Antibody variants against ribosomal protein uS15

A helical surface that mixes charged side chains with nonpolar ones poses a chemical problem: a binder must cover the greasy parts without stripping water from charges it cannot pair. Here that surface belongs to small ribosomal subunit protein uS15 from Maridesulfovibrio salexigens, and the binder is an antibody Fv. All structures and binding outcomes below are computed, not measured.

Target: MVMTAEAKAKVIEEYQTKPGDTGSPEVQVALLTARIKYLTDHFKTHKKDFHSRTGLLKMVGQRRNILKYLKSKDVQRYRDLIARLGLRK

Starting design: VH: QVQLVQSGAEVKKPGSSVKVSCKASGYAFEFSNANWVRQAPGQGLEYLGIIVLLTDKTNYNEKFKGRVTITADKSTSTAYMELSSLRSEDTAVYYCARIPFGRKRSAQKPDVWGQGTMVTVSS VL: DVVMTQSPLSLPVTLGQPASISCRSSQSLVDSDGYTYLYWFQQRPGQSPRRLIYQVSNLVSGVPDRFSGSGSGTDFTLKISRVEAEDVGVYYCMQRVGTLYTFGQGTKLEIK

Here is the predicted structure of the unmutated complex.
Amino acid sequence: MVMTAEAKAKVIEEYQTKPGDTGSPEVQVALLTARIKYLTDHFKTHKKDFHSRTGLLKMVGQRRNILKYLKSKDVQRYRDLIARLGLRK
Amino acid sequence: QVQLVQSGAEVKKPGSSVKVSCKASGYAFEFSNANWVRQAPGQGLEYLGIIVLLTDKTNYNEKFKGRVTITADKSTSTAYMELSSLRSEDTAVYYCARIPFGRKRSAQKPDVWGQGTMVTVSS
Amino acid sequence: DVVMTQSPLSLPVTLGQPASISCRSSQSLVDSDGYTYLYWFQQRPGQSPRRLIYQVSNLVSGVPDRFSGSGSGTDFTLKISRVEAEDVGVYYCMQRVGTLYTFGQGTKLEIK
């Protein structure tokens, strides 16, 4: 378990675009970012865990695709989210 | 209770460093942001920098780049700002804040500000 | 760098009367995405600052609707339709360029 139900709820609360939003691009990207951060930190202490490496790469790709989708649908939301997350590149 | 509580006032000599702490409670600190702003006596607000806790990314006001370091300890929900090579003009009240900079409803949430920490730099 | 210039720097106002504070930026605050990253903050005497308005004209939750913001490009205005005693303090405009933020020099609102 990379992420507890409690932690997931906190990320949703912080990034939801309206009450009840659990599936917007903002929420999905925030959840993936939290999971990516956890796995990245995991690799700092468990450098031989190759099972987690495939999962990390998959999630990075998923986040990139959602961000690309958001940018195509609403560039203003995309830029705001990138700034909020510190994902300048 | 949503709040930010800062460490106490400090008196420092020129050339030294100061590290101000900012403890968060009542919200999901680890998924939010921490901003640092200062105010010299009788002067306006000056932005120092930000840490985005979800990514651990930092950005600093260019004026302070090389002297300011912003860090956080998620296990204690505490943000830190360290300013090095102190000068008399660094005498100020230092504030930490969570500022919702999102768009629309996400930005509509109120700020949370610490009470401020007076840092006096004198010989 | 973007310079934010406020006027007036001191604003004495009679209770119940309107107040208007101007903020001018040295360059357009309209991003290539069409957003204008201009905010207004209030600092009451002896208190920490608080944000009143985000993105030119949107009220932060809990801010009285006697406050309003307007403007575009390089010129922005904060208005208080009827000044109350609790409105005494210093008002700052602020811009955001990426994650770098710049405040104006402040406008001190006083009851005369």
């Amino acid at each position: 378990m990379v992420m507890t139900a409690e932690a997931k709820a906190k990320v949703i609360e912080e990034y939801q675009t309206k009450p009840g939003d659990t599936g917007s691009p903002e929420v999905q990207v925030a959840l993936l970012t939290a999971r990516i951060k956890y796995l990245t930190d995991h690799f700092k202490t468990h450098k031989k865990d190759f099972h987690s490496r495939t999962g990390l790469l998959k999630m990075v790709g998923q986040r990139r695709n959602i961000l690309k989708y958001l940018k195509s649908k609403d560039v203003q939301r995309y830029r705001d989210l990138i700034a909020r997350l510190g994902l300048r590149k | 209770q949503v709040q930010l509580v800062q460490s106490g006032a400090e008196v420092k000599k020129p050339g030294s460093s100061v590290k101000v702490s900012c403890k968060a409670s009542g919200y999901a600190f680890e998924f939010s942001n921490a901003n640092w702003v200062r105010q010299a006596p009788g002067q306006g607000l000056e932005y120092l920098g930000i840490i985005v806790l979800l990514t651990d990314k930092t950005n600093y006001n260019e004026k302070f780049k090389g002297r300011v370091t912003i860090t956080a300890d998620k296990s204690t929900s505490t943000a830190y700002m360290e300013l090095s090579s102190l000068r008399s003009e660094d005498t100020a009240v230092y504030y930490c804040a969570r500022i919702p900079f999102g768009r629309k409803r996400s930005a509509q949430k109120p700020d949370v500000w610490g009470q401020g920490t007076m840092v006096t730099v004198s010989s | 760098d973007v310079v934010m210039t406020q006027s007036p720097l001191s604003l004495p106002v009679t209770l119940g009367q309107p107040a208007s504070i101007s903020c001018r930026s040295s360059q357009s605050l309209v991003d290539s995405d069409g957003y204008t990253y201009l905010y207004w903050f209030q600092q009451r005497p002896g208190q920490s600052p608080r944000r009143l308005i985000y993105q030119v004209s949107n009220l932060v939750s809990g801010v009285p609707d006697r406050f309003s913001g307007s403007g575009s490009g390089t010129d922005f205005t904060l208005k208080i339709s009827r000044v109350e005693a609790e409105d005494v303090g210093v008002y700052y405009c602020m811009q955001r360029v990426g994650t770098l933020y710049t405040f104006g020099q402040g406008t001190k609102l006083e009851i005369k």

Numbering runs sequentially along each chain. Antibody residues carry VH or VL, and unprefixed residues are the target's. Each step mutates the baseline, the best design so far, and its mutations are kept only if it ranks higher.

VH K57 rests on G86, while VH G102 grazes D80 and R84, and VH S106 grazes R84. What do VH K57L, VH G102W and VH S106D do? The ranking hardly moves. The leucine still meets G86, the tryptophan covers D80, A83 and R84, and the aspartate pairs with R84. These added contacts do not explain the unchanged rank.

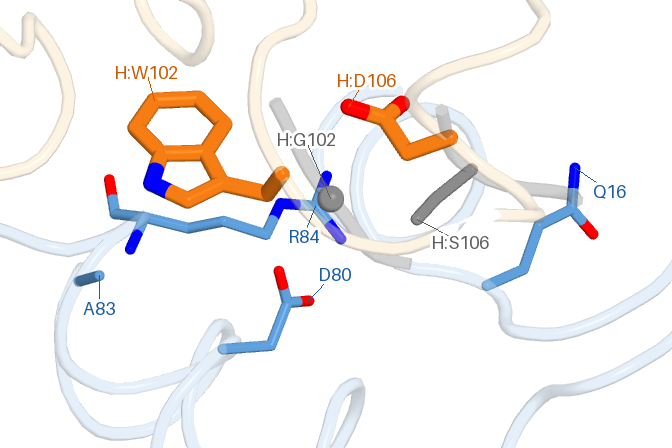
VH G102W and VH S106D near D80, A83 and R84, with old side chains gray, new ones orange and target residues blue. Here and below, any dashes link polar atoms that lie close in one sampled model; the discussion ignores those that don't recur across predictions.

VH V52 lies against L85. How does VH V52N fare alongside VH G102Y, near D80 and R84? The variant ranks lower and cannot be placed reliably on the target. A polar amide may suit the leucine poorly, though the tyrosine could also be responsible.

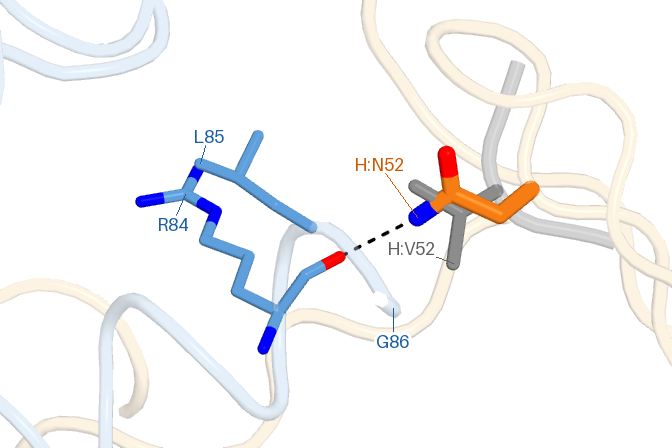
VH V52N beside R84, L85 and G86.

VH R103 hydrogen-bonds to Q76 and contacts D80, while VL D31 has no steady partner. What follows from VH R103N and VL D31E, with VH V52E next to L85? A weaker binder is expected, with an uncertain binding geometry. Placing a charge against leucine is one plausible cost.

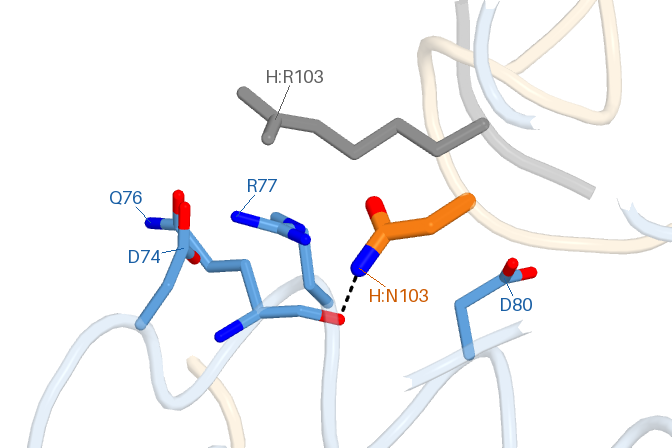
VH R103N with D74, Q76, R77 and D80.

Neither VH L53 nor VH I99 steadily touches the target. What if VH L53P and VH I99L accompany VH R103Y, beside Q76 and D80? The design ranks about level. The tyrosine hydrogen-bonds to D74 and lies against Q76 and R77, and VH R98 pairs with E14. However, VH L54 loses Y15, A30 and L85, so gains and losses may cancel.

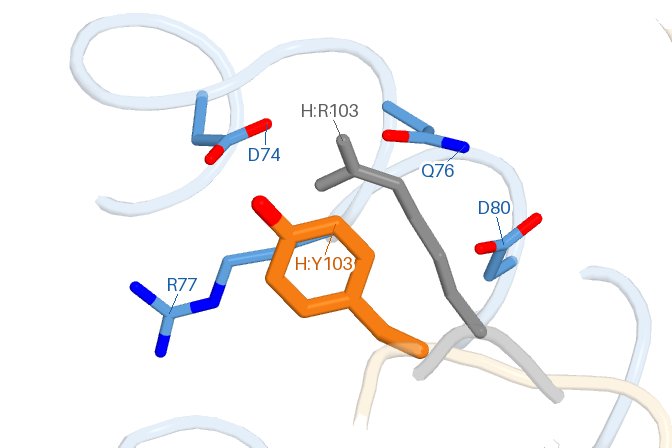
VH R103Y with D74, Q76, R77 and D80.

VH F31 contacts K10 and V11, VH K57 meets G86, VH K109 brushes E14, and VL D33 leans on R79. Where do VH F31Y, VH K57Y, VH K109R and VL D33Y leave the design? It ranks slightly lower. Without a dependable model of the complex, the small loss is unexplained.

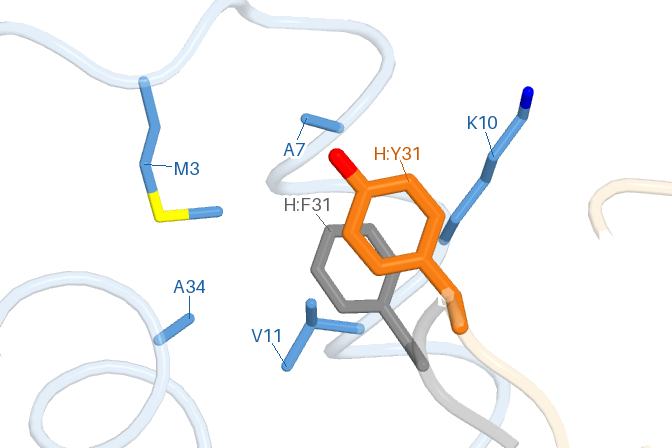
VH F31Y near A7, K10, V11 and A34.

VH D56 forms a salt bridge with K37, whereas VH N59 has no steady contact. What comes of VH D56L and VH N59Q, plus VH K57H by G86 and VH R103K by Q76 and D80? This is expected to be a weaker binder, and its placement is unclear. Removing the acid that pairs with K37 may contribute.

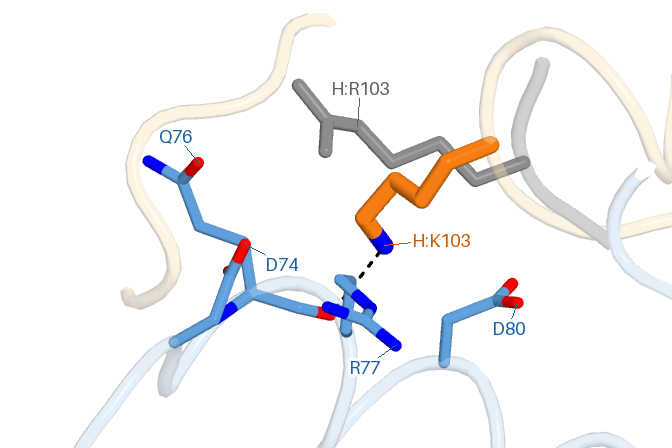
VH R103K with D74, Q76, R77 and D80.

Take VH F31Y at K10 and V11, VH V52Y at L85, and VH N59Y and VL D31E at positions lacking steady partners. Does the ranking change? Hardly at all. VH Y31 adds a backbone hydrogen bond to Y15, VH Y52 covers L85 and G86, VH Y59 bonds to the G86 backbone, and VL E31 pairs with K89. Packing lost at D80 and Q76 may offset these gains.

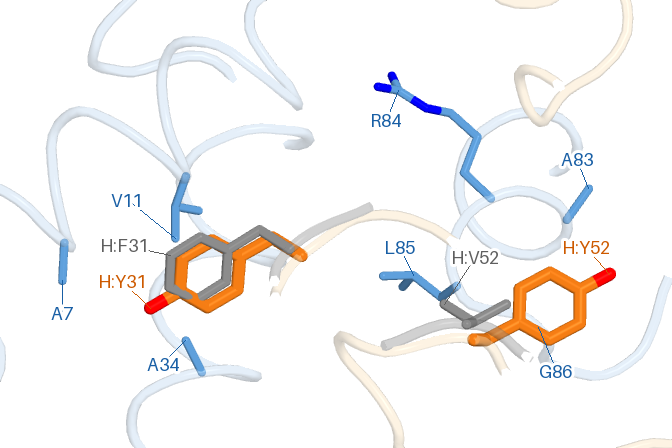
VH F31Y and VH V52Y with A7, V11, L85 and G86.

VL D33 sits against R79, and VL Y35 against Q76. What is the effect of VL D33Q with VL Y35F? Predicted binding stays about the same. The antibody shifts, the glutamine hydrogen-bonds to R77, and the phenylalanine finds no steady partner. Neither original side chain appears essential.

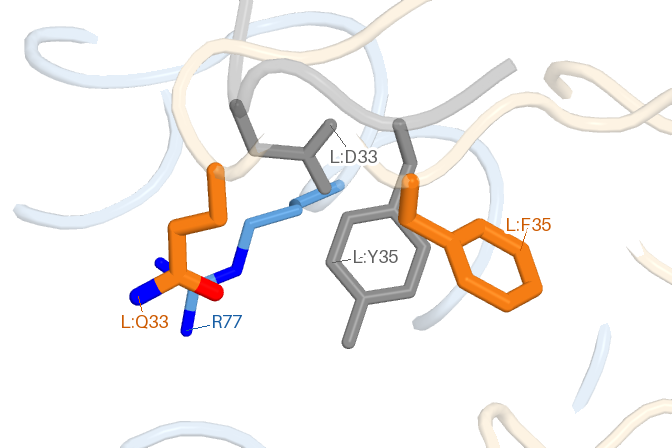
VL D33Q and VL Y35F near R77, with the old binder overlaid on the new pose.

VH V52 touches only L85, and VH G102 just reaches D80 and R84. How do VH V52M and VH G102I compare? The pair ranks higher and becomes the baseline. In a shifted pose, methionine spans R84, L85 and G86, and isoleucine meets D80. VH N33 also bonds to the R84 backbone, and VL D31 pairs with R79. A longer, flexible nonpolar side chain may fit this helix end better, though neither mutation is tested alone.

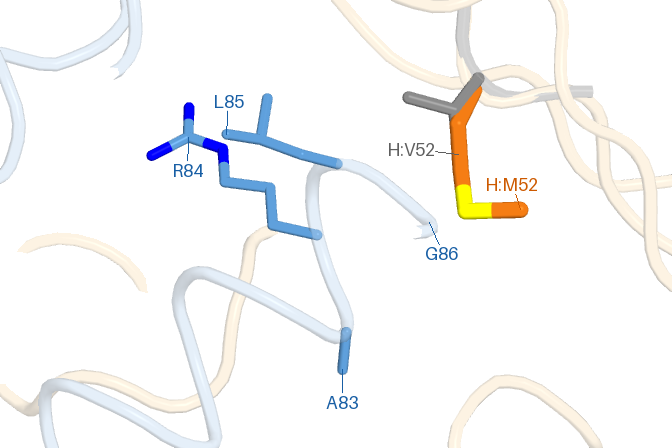
VH V52M with A83, R84, L85 and G86.

VH F31 now touches A7, K10, V11 and Y15, VH M52 spans R84 to G86, and VH I99 has no steady contact. What about VH F31Y, VH M52V and VH I99M? They are expected to give a weaker binder. The tyrosine trades A7 for E14, the valine misses G86, and VH N33 loses its bond to R84. This fits a preference for methionine at VH 52 without proving it.

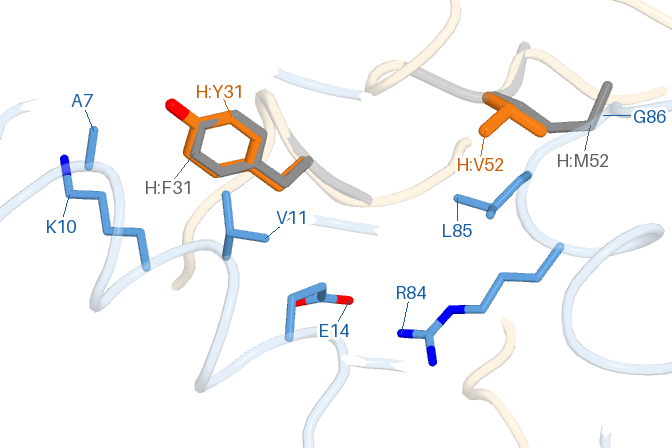
VH F31Y and VH M52V with K10, V11, E14, R84, L85 and G86.

VH A28 rests on K10, VH N33 bonds to the R84 backbone, and VL S32 bonds to R79. What happens with VH A28Y, VH N33K and VL S32Y? The design ranks far lower, with no trustworthy pose. All three side chains grow, so crowding is possible, and the lysine may be repelled by R84.

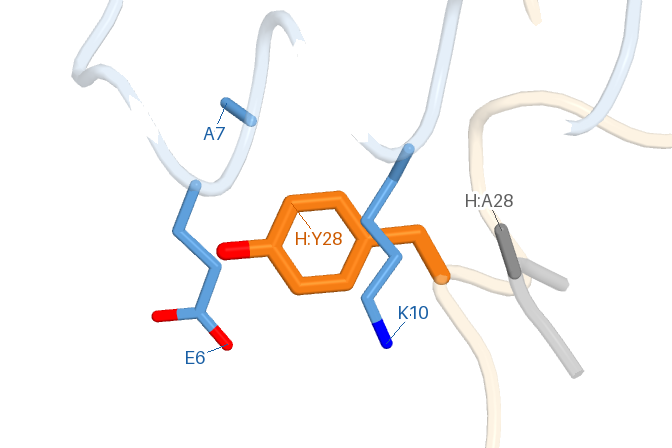
VH A28Y near E6, A7 and K10.

VH L54 nestles among Y15, A30, T33, A34 and L85. VH S32 bonds to E14, VH K57 meets G86, and VH F101 lies on R84. How do VH S32N, VH L54Q, VH K57T and VH F101Q fare? A much weaker binder is expected, and no reliable complex emerges. Putting an amide into the largely nonpolar pocket around A30 is a likely cost, although the other mutations may share the blame.

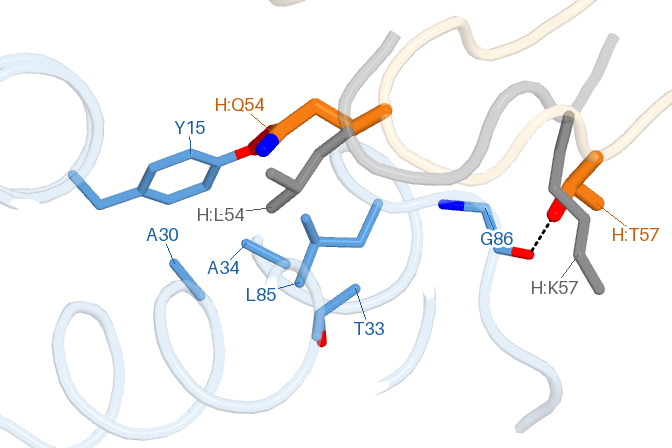
VH L54Q and VH K57T with Y15, A30, T33, A34, L85 and G86.

VH A28 contacts K10, VH S106 lacks a steady partner, and VL D33 now only skims Q76 and R79. What do VH A28S, VH S106Y and VL D33Y bring? This variant ranks far higher and is the new baseline. The serine stays on K10. VH Y106 lies against T17 and R77 and hydrogen-bonds to E26 and R77, while VL Y33 covers V75 and R79 and bonds to K71. The tyrosines probably help by offering both a ring and a hydroxyl, though VL D33Y also appeared in a combination that ranked slightly lower.

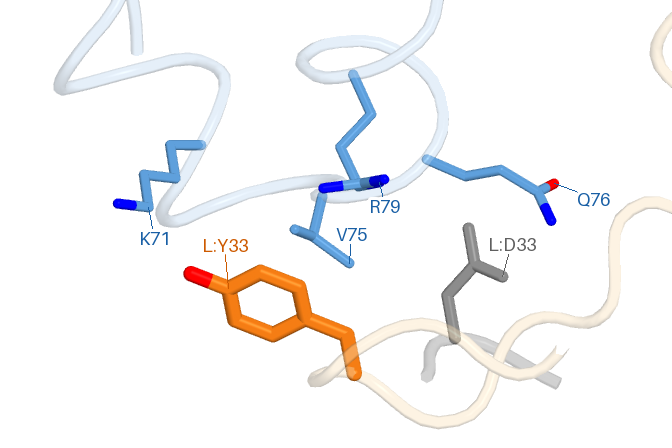
VL D33Y with K71, V75, Q76 and R79.

VH F31 contacts A7, K10, V11 and Y15, VH T55 touches L85 and bonds to its backbone, and VL Y33 engages K71, V75 and R79. Where do VH F31I, VH T55S and VL Y33I rank? Far lower. VH I31 gains E14 but loses A7 and Y15, the serine keeps only the hydrogen bond, and VL I33 meets just V75 and Q76. Losing two rings and a methyl group plausibly loosens the fit.

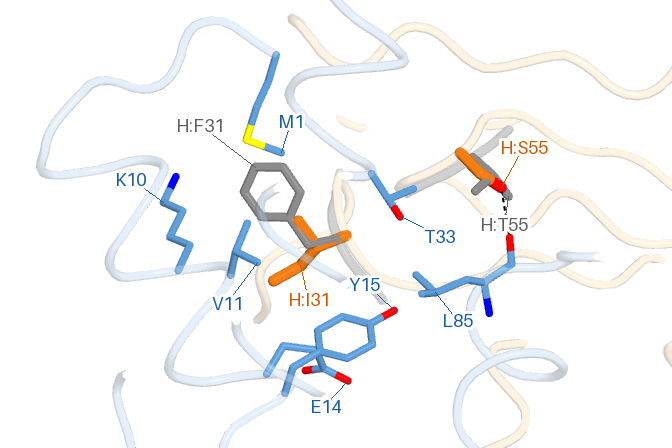
VH F31I and VH T55S with K10, V11, E14, Y15 and L85.

VH L54 occupies its pocket, VH K57 and VH K109 bond to the backbones of G86 and E13 respectively, and VH I102 now has no steady contact. What results from VH L54I, VH K57Y, VH I102G and VH K109R? The design is expected to be a stronger binder and takes over as baseline. Isoleucine keeps the same pocket contacts, tyrosine rests on G86, glycine grazes D80, and arginine forms a salt bridge with E14. That charge pair may help, but its share cannot be separated.

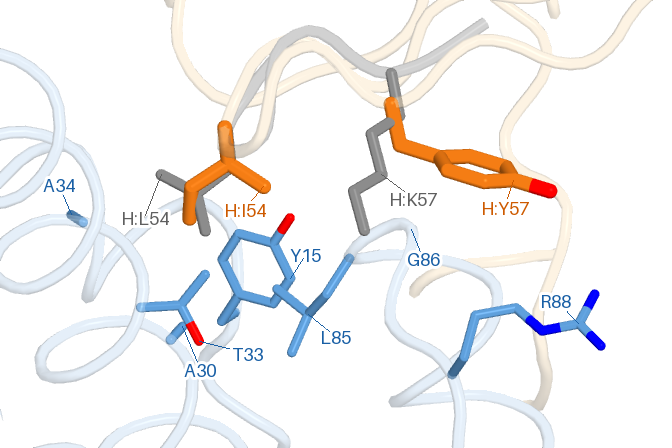
VH L54I and VH K57Y with Y15, A30, L85, G86 and R88.

VH F101 brushes R84, and VH R103 contacts Q76 and D80 close to the like-charged R77. VH K104 and VL Y101 have no steady partners. What do VH F101M, VH R103Y, VH K104R and VL Y101A do? Together they rank far lower. The tyrosine retains Q76 and D80, and the new arginine pairs with D74, but VH M52 loses L85 and VH R109 loses its bridge to E14. These indirect losses may matter, since VH R103Y was tolerated in an earlier combination.

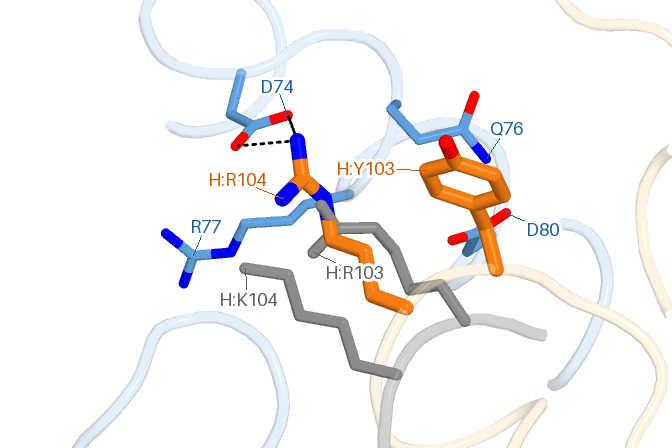
VH R103Y and VH K104R with D74, Q76, R77 and D80.

The best design ranks far higher than the start. It carries VH A28S, VH V52M, VH L54I, VH K57Y, VH S106Y, VH K109R and VL D33Y, with VH 102 back at glycine.

Final design: VH: QVQLVQSGAEVKKPGSSVKVSCKASGYSFEFSNANWVRQAPGQGLEYLGIIMLITDYTNYNEKFKGRVTITADKSTSTAYMELSSLRSEDTAVYYCARIPFGRKRYAQRPDVWGQGTMVTVSS VL: DVVMTQSPLSLPVTLGQPASISCRSSQSLVDSYGYTYLYWFQQRPGQSPRRLIYQVSNLVSGVPDRFSGSGSGTDFTLKISRVEAEDVGVYYCMQRVGTLYTFGQGTKLEIK

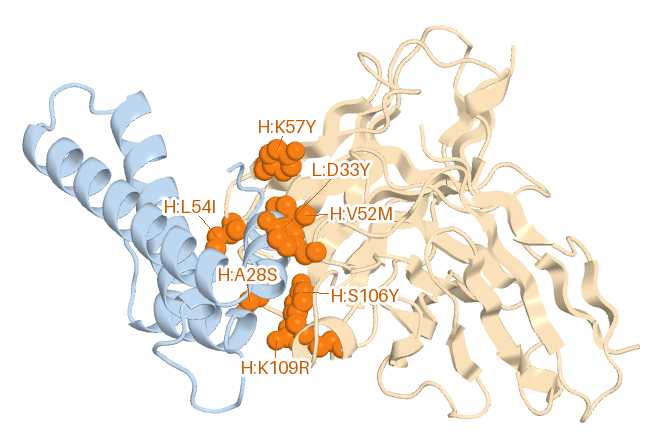
The final complex, with the target pale blue, the binder pale orange and side chains that differ from the start as orange spheres.

The predictions favor a nonpolar center: isoleucine or leucine at VH 54 among Y15, A30, T33, A34 and L85, methionine at VH 52 over L85 and G86, and VH T55 bonding to the L85 backbone. Around it they favor aromatic rings, with VH F31 on K10 and V11, VH Y106 on R84, and VL Y33 on V75 and R79. Complementary charges complete the modelled interface, pairing VH E30 with K10, VH D56 with K37, VH R109 with E14, and VL D31 with R79.

Because the mutations come in groups, each preference is an inference. The rankings argue against amides or acids at VH 52, an amide at VH 54, removing the acid facing K37, and enlarging VH 28, VH 33 and VL 32 together. They also discourage trading the rings at VH 31 and VL 33 for isoleucine, and show that extra contacts alone need not raise a design's rank.